Side-chain swaps in a minibinder for a Cytophaga response regulator

The target was a two-component response regulator from Cytophaga hutchinsonii, possibly a single domain of the protein.

Target sequence: MADTRKIDSVLLIDDDDIVNFLNTTIIRMTHRVEEIQSVTSGNAAINKLNELYAAGRWPSIICIDINMPGINGWELIDLFKQHFQPMKNKSIVCLLSSSLDPRDQAKAEASDWVDYYVSKPLTANALNNLYNKVLN

Starting minibinder sequence: MPEDKIERAFRLLRKLFASFFDEDVADEFVSLVYEIFKARRKKGKTKDPYERFEKFLDGMDPESRELAREFAEDLLEFLEKKFQ

A model of the two together, with the target as the first chain:
């Protein structure tokens, strides 16, 4: 219940900086995460992940908005498969959507690169599930 | 445009705050924060939304009060910078 163990880092990927702000704020208020970073595009996400990979700071949790212009969340998952295969299962990957679509739910359940599919913004319950999954 | 984005921000805030508290509390919190935001944008010197917000906070337990206050302050600062 009152688990005080810290999560090393979270990467938030959403083209909406308001959503990134709200998610960052709630995560910060849990006092459970050491580092929170956000980017606003799929291209920026790839650049950030390359940087983190080279620095040995791969994120513990990656939260991805499905509906981004340009590279959407599913296309970003495909890029993860292509470029970061060694990091498979090194992050808990959570897909976020403003409206939960059964087709996306089914696709997320079928993917071994996606751990959760939840509505945005991240709620207290969703965060607790993510933290528990990282910590087992 | 900006107003559409502001409206969406407060809808998301309501959903988020409701995950910590019941819906009636979340609705009142969001309404009060929105009134403070509007008062700040219009450069009006009114204390009424702030006084109502403090009274609302006084009705909460101390831990919830601290959370709500910090959340509101961070949100207002962010929105004011974004939508000047």
């Amino acid at each position: 219940m009152a688990d005080t163990r810290k999560i090393d880092s979270v990467l938030l990927i959403d083209d909406d900086d308001i959503v990134n702000f709200l998610n960052t704020t709630i995560i910060r208020m849990t006092h459970r995460v050491e580092e929170i970073q956000s980017v606003t595009s799929g291209n920026a996400a790839i650049n950030k992940l390359n940087e983190l990979y080279a620095a040995g700071r791969w994120p513990s949790i990656i939260c991805i908005d499905i509906n981004m212009p340009g590279i959407n969340g599913w296309e970003l998952i495909d890029l993860f498969k292509q470029h970061f295969q060694p990091m498979k299962n090194k992050s808990i990957v959570c897909l976020l959507s403003s409206s939960l679509d059964p087709r996306d739910q089914a696709k997320a359940e079928a993917s071994d690169w996606v751990d959760y599919y939840v509505s945005k913004p991240l709620t207290a319950n969703a965060l607790n599930n993510l933290y528990n999954k990282v910590l087992n | 445009m900006p107003e559409d984005k502001i409206e969406r921000a407060f809808r998301l805030l309501r959903k988020l705050f409701a995950s910590f508290f019941d819906e009636d509390v979340a609705d009142e919190f969001v309404s009060l924060v929105y009134e403070i935001f509007k008062a700040r944008r219009k450069k009006g010197k009114t204390k009424d939304p702030y006084e109502r917000f403090e009274k609302f906070l006084d009705g909460m337990d101390p831990e919830s009060r601290e959370l709500a206050r910090e959340f509101a302050e961070d949100l207002l600062e962010f929105l004011e910078k974004k939508f000047q």

All the structures and binding effects described here were predicted by computation, and none was measured.

The first candidate carried F78→M in the binder's fourth helix, and its predicted affinity was lower than that of the starting design. F78 had rested against the target's D17, I18 and F21. Methionine kept F21 and reached T25, but let go of D17 and I18. Along the same binder helix, L67 and E70 lost touch with the target's M29, and D74 lost its salt bridge to the target's R28. A new contact between the binder's L13 and the target's L22 evidently did not make up for this. A broad, rigid ring probably covers this patch better than a thin, flexible chain. The starting design remained the running best.

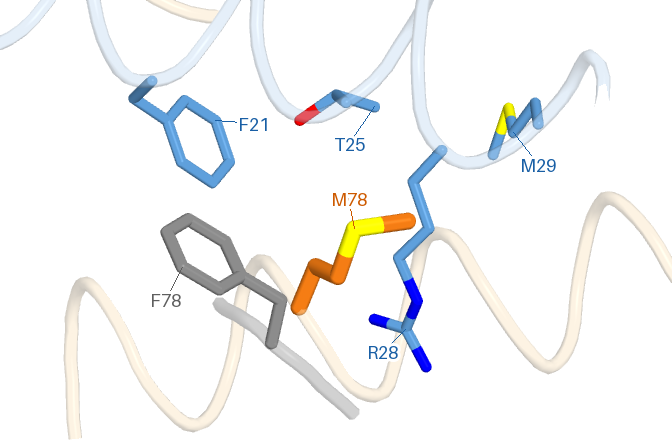
F78→M near the target's F21, T25, R28 and M29, with the old binder laid onto the new pose, the old side chain in gray, the new one in orange and the target's residues in blue. Only one of the repeated predictions is pictured each time, with dashes for its possible hydrogen bonds; some don't hold up in repeat predictions, and the text doesn't count them.

With L67→I, also in the fourth helix, predicted affinity hardly moved. Leucine and isoleucine both lay against the target's M29. The two are equally large and differ in where they branch, and the flexible methionine seemed to accommodate either shape. The swap was not kept.

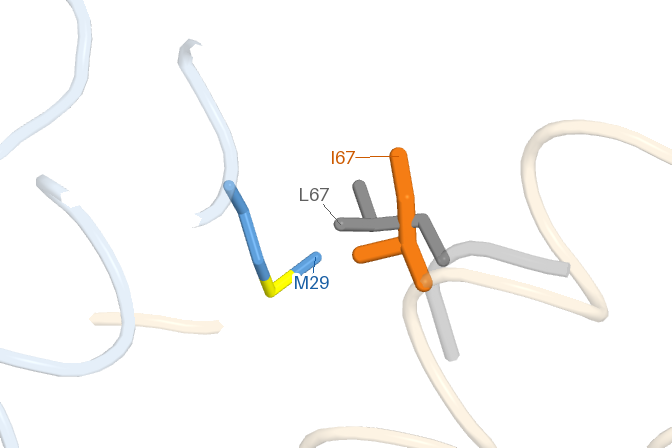
L67→I beside the target's M29.

The swap E70→T, about a turn along that helix, left predicted affinity much as it was. Glutamate had formed a salt bridge with the target's R28 and touched M29, whereas the short, neutral threonine kept only M29. Meanwhile the binder's F71 picked up the target's I26, and D74 picked up F21. Either these contacts offset the loss or the salt bridge had been worth little, as is common for charge pairs exposed to water. E70 stayed.

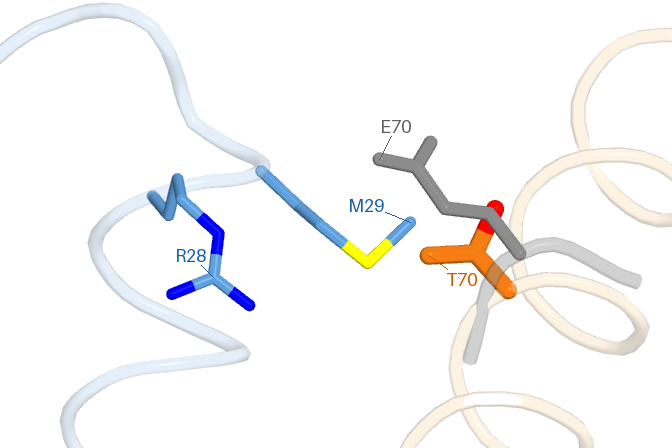
E70→T with the target's R28 and M29.

Near the binder's C-terminus, F83→L was neither favored nor disfavored by the calculation. The phenylalanine had only grazed the target's I18, and leucine made no lasting contact. The binder's K82 also slipped off I18, while F71 gained the target's I26 and D74 gained F21. Position 83 appeared too peripheral for its ring to matter much, and the running best was unchanged.

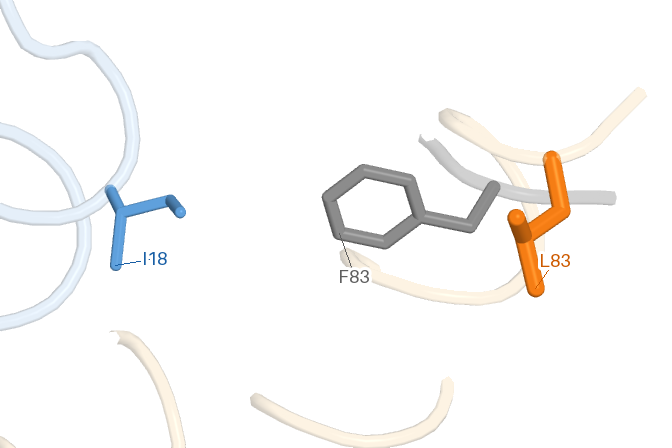
F83→L near the target's I18.

In the binder's first helix, R8→G gave about the same predicted affinity. Removing the side chain removed a salt bridge to D16, in a target loop. The binder's D74 also lost its bridge to the target's R28, and E70 came away from M29, while the binder's K5 settled against the target's I18. That so much could go with so little effect suggested that these charge pairs were not the main support of the complex. The swap was set aside.

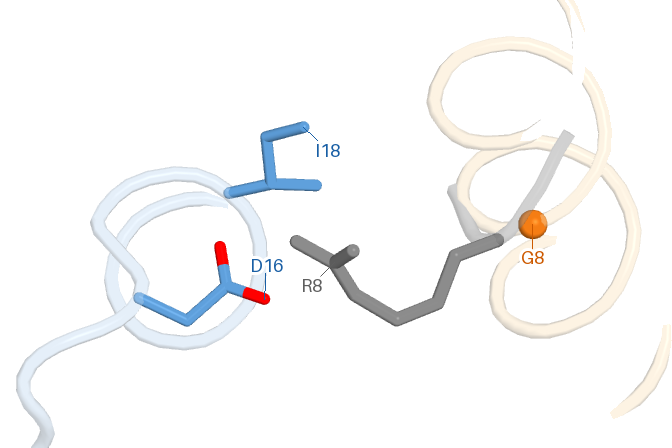
R8→G with the target's D16 and I18.

Predicted affinity rose with L75→S, in the binder's fourth helix. Leucine had pressed against the target's F21, and the small, polar serine merely brushed it. Giving up a hydrophobic contact usually costs binding energy, so the contacts alone did not explain the gain. One possibility is that leucine crowded the protruding ring of F21, and serine left it room. This candidate became the running best.

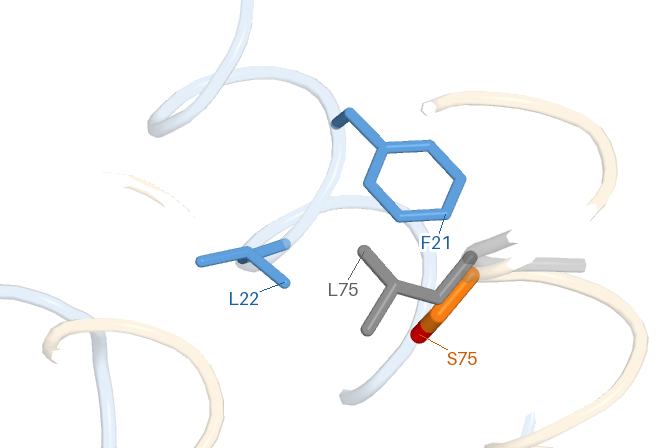
L75→S beside the target's F21 and L22.

On that background, F71→M in the same helix made the design more likely to bind, by the model. F71 had spread across the target's L22, T25 and M29, while methionine kept only a light touch on M29. Other binder residues closed in on this target helix, with L16 meeting T25, F20 meeting M29 and S75 settling against F21. At the target's neighboring loop, the binder's K15 lost its hydrogen bond to the K120 backbone and S19 lost contact with T123. A slimmer, more pliable side chain may have let the binder sit more comfortably on the target helix. The running best now held both S75 and M71.

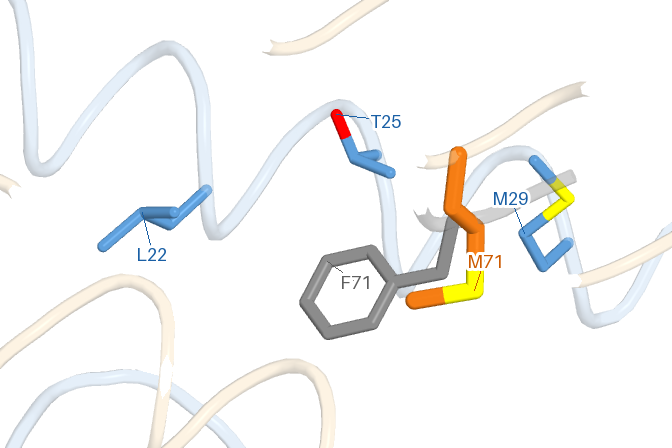
F71→M with the target's L22, T25 and M29.

The candidate with K15→L, in the first helix, was about level with the running best in predicted affinity. Both side chains leaned on P121 in the target's loop. Lysine has a hydrocarbon stem that can lie against a proline ring much as leucine does, so the contact seemed to need no charge. K15 was retained.

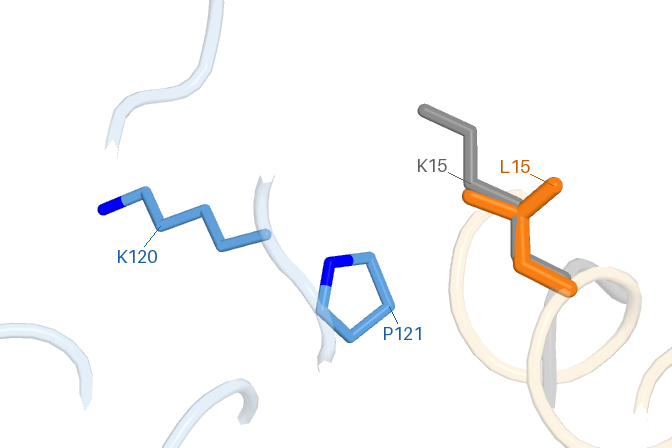
K15→L near the target's K120 and P121.

Reversing a charge with E66→K made no appreciable difference to predicted affinity. Although position 66 belongs to the binder's fourth helix, neither side chain engaged the target, which probably explains why the sign of the charge did not matter. The swap was not adopted.

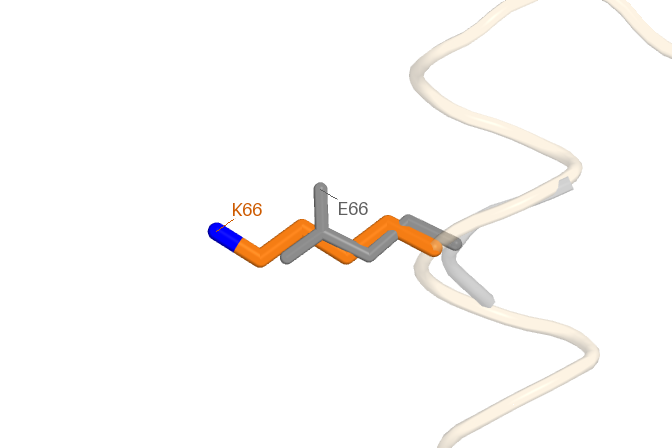
E66→K, with no target residue close enough to be drawn.

Two swaps came together next, L12→V in the first helix and D74→Q in the fourth, and predicted affinity fell. The binder's L12 had touched the target's L22, and valine kept that contact while adding I18. Glutamine at 74 stayed against the target's F21, but replaced aspartate's salt bridge to R28 with a hydrogen bond. Losing the charge attraction could have hurt, as could putting valine, a poorer helix former than leucine, into a helix. Neither swap was tested alone, so the decline could not be assigned to one of them. Both were dropped.

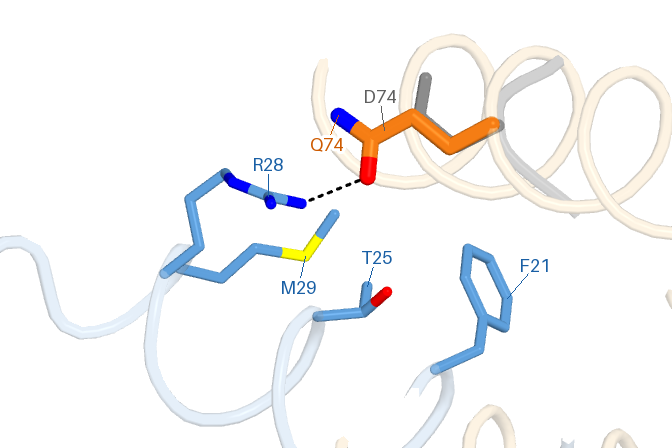
D74→Q with the target's F21, T25, R28 and M29.

Another pair, L16→A in the first helix and L79→F in the fourth, gave a higher predicted affinity. The binder's L16 had reached the target's L22, T25 and I26, and alanine retained only I26. L79 had stood clear of the target, while phenylalanine just skimmed I18. The binder's S19 regained the target's T123, although L12 left L22 and E70 left M29. Less bulk at 16 may have eased the fit, or the ring at 79 may have helped at the edge of the site or within the binder itself. The two effects could not be separated, and both swaps entered the running best.

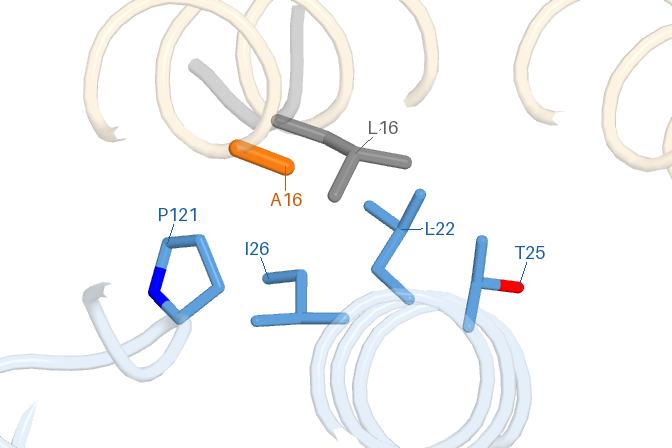
L16→A with the target's L22, T25, I26 and P121.

Predicted affinity held steady after K43→G, in a loop of the binder. Neither residue was in contact with the target, and loops often accept the extra flexibility of glycine. The running best kept K43.

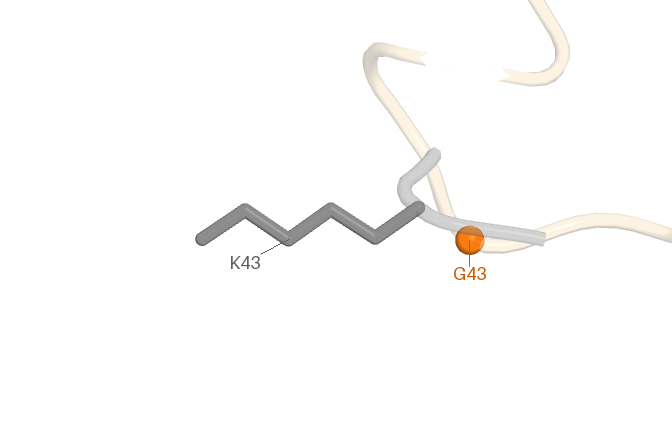
K43→G, with no target residue near enough to be shown.

The swap S75→W sent predicted affinity far lower. Serine had fitted against the target's F21, and tryptophan touched both F21 and L22. Elsewhere, the binder's K82 no longer rested against the target's D17, and the binder's R8 came close to the target's K120, bringing like charges together. A new hydrogen bond from the binder's S19 to the backbone of the target's A124 did not rescue the candidate. The large indole ring probably forced the binder into a poorer position. Together with the earlier gain from replacing leucine with serine, this suggested that there is little room at 75, so that extra contact made through bulk carries a cost. S75 remained.

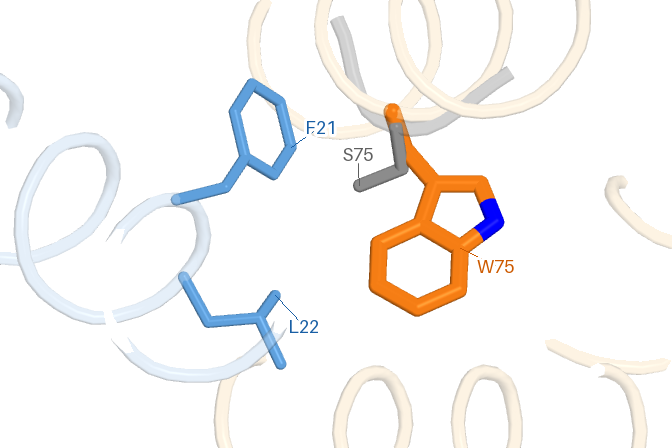
S75→W against the target's F21 and L22.

In the binder's third helix, G59→T produced no clear shift in predicted affinity. Threonine added a small polar side chain where there had been none, but like glycine it did not reach the target. It was not carried forward.

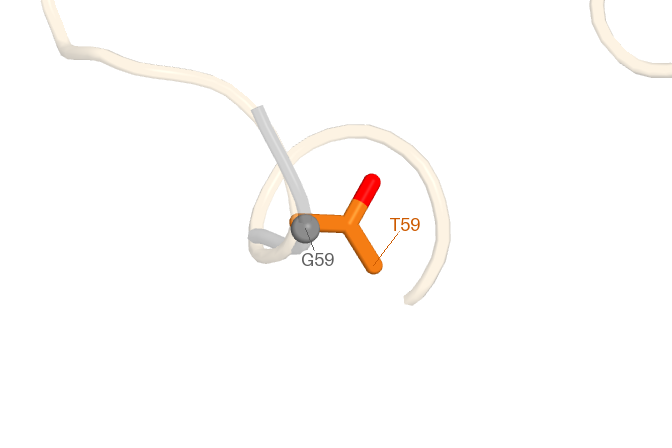
G59→T, with no target residue within drawing range.

A candidate combining Y34→K and K38→V, both in the second helix, was about as likely to bind as the running best, by the model. The swaps moved a positive charge one turn along the helix and traded an aromatic ring for a small branched side chain. Neither position met the target before or after, and neither swap was kept.

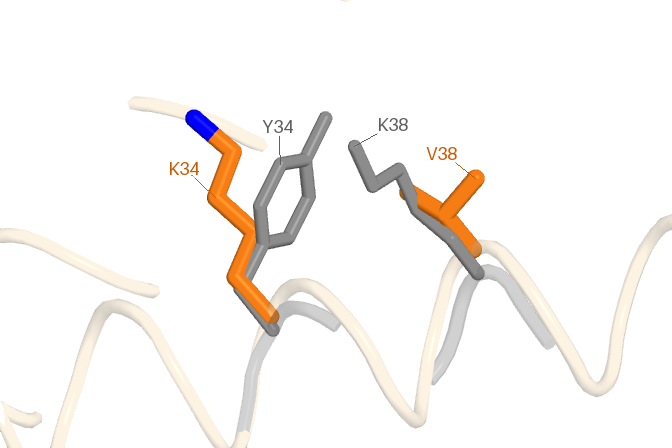
Y34→K and K38→V, with no target residue close enough to appear.

The calculation was indifferent to K47→N in the third helix. Both lysine and asparagine stayed out of contact with the target. The hydrogen bond between the binder's S19 and the backbone of the target's A124 appeared in this candidate too, without a visible benefit. The running best stood.

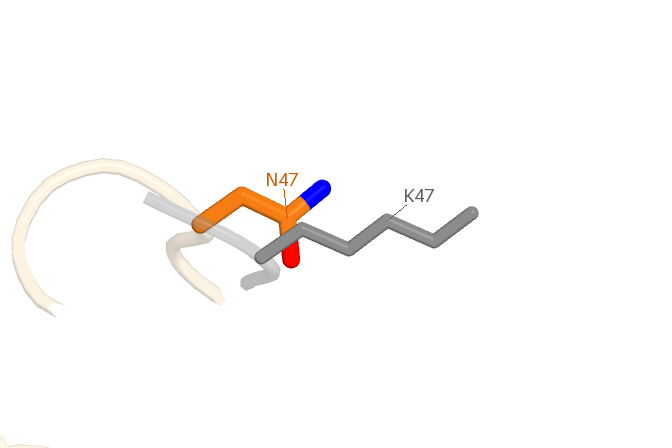
K47→N, with no target residue nearby to draw.

Back in the first helix, A16→V left predicted affinity essentially unchanged. Alanine had touched only the target's I26, while valine also reached L22 and P121. The binder's L12 and L13 both met the target's L22, and S19 bonded to the A124 backbone, but the binder's F20 lost the target's M29. The added contacts brought no net gain, perhaps because of that loss. Position 16 thus seemed to accept either small hydrophobic residue, and alanine stayed.

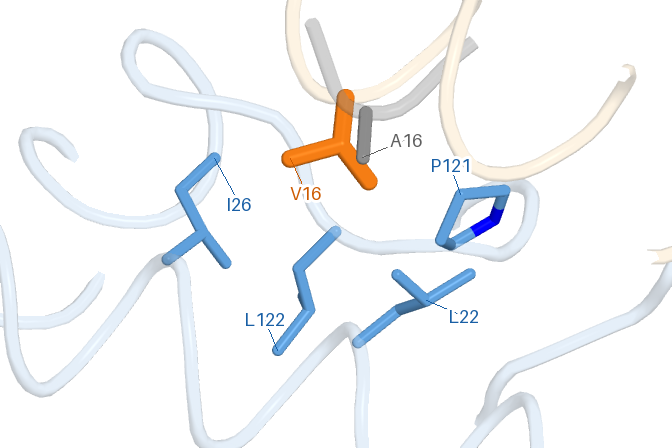
A16→V with the target's L22, I26, P121 and L122.

With E54→Y in the third helix, predicted affinity was again about the same. An aromatic ring replaced a negative charge, but neither had a partner on the target. The swap was left out.

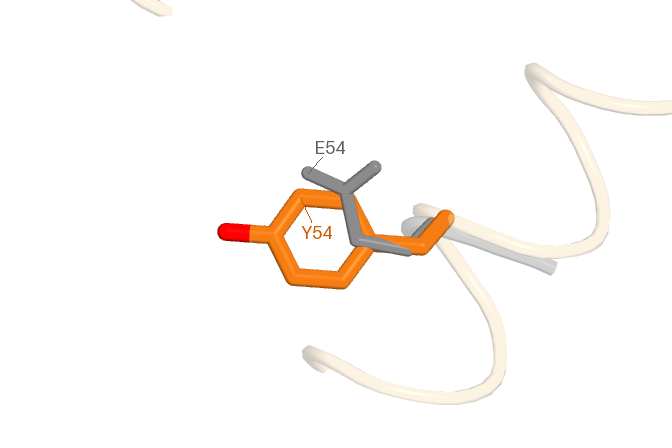
E54→Y, with no target residue close enough to be included.

The best design overall was the one that carried L75→S, F71→M, L16→A and L79→F. Its predicted affinity was far higher than that of the starting design, and its interface was modelled with confidence.

Final minibinder sequence: MPEDKIERAFRLLRKAFASFFDEDVADEFVSLVYEIFKARRKKGKTKDPYERFEKFLDGMDPESRELAREMAEDSLEFFEKKFQ

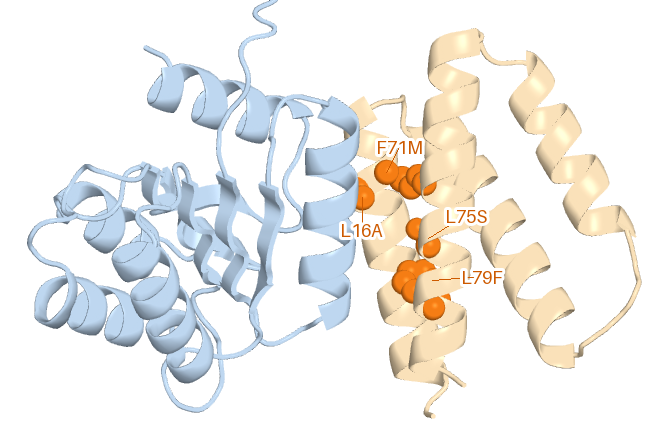
The whole final complex, with the target in pale blue, the binder in pale orange and the side chains that differ from the start as orange spheres.

For this target, the predictions favored a binder whose first and fourth helices covered the largely hydrophobic face formed by the target's I18, F21, I26 and M29, and extended to P121, T123 and A124. On the fourth helix, they preferred phenylalanine to methionine at 78, over the target's D17, I18 and F21. They favored a small serine at 75 beside F21 and a flexible methionine at 71 by M29, with either leucine or isoleucine at 67. On the first helix, alanine or valine suited position 16 against the target's I26, and lysine or leucine suited 15 against P121. The gain that came with A16 was shared with F79. The binder's A9 on I18, S19 on T123 and F20 on I26, M29 and A124 completed the modelled surface, but were never varied.

Charge pairs appeared to play a smaller part. The final model had salt bridges from the binder's R8 to the target's D16 and from K82 to D17, but R8 and E70 had each been replaced at little predicted cost, and K82 was untested. The calculation favored keeping L12 and D74 over changing them together to valine and glutamine, and it gave no reward for swaps at surface positions away from the interface. What it disfavored most was bulk at 75. The predictions favored keeping the ring at 78 and leaving room for the target's helix at 71 and 75, even where a larger side chain would touch more of the target.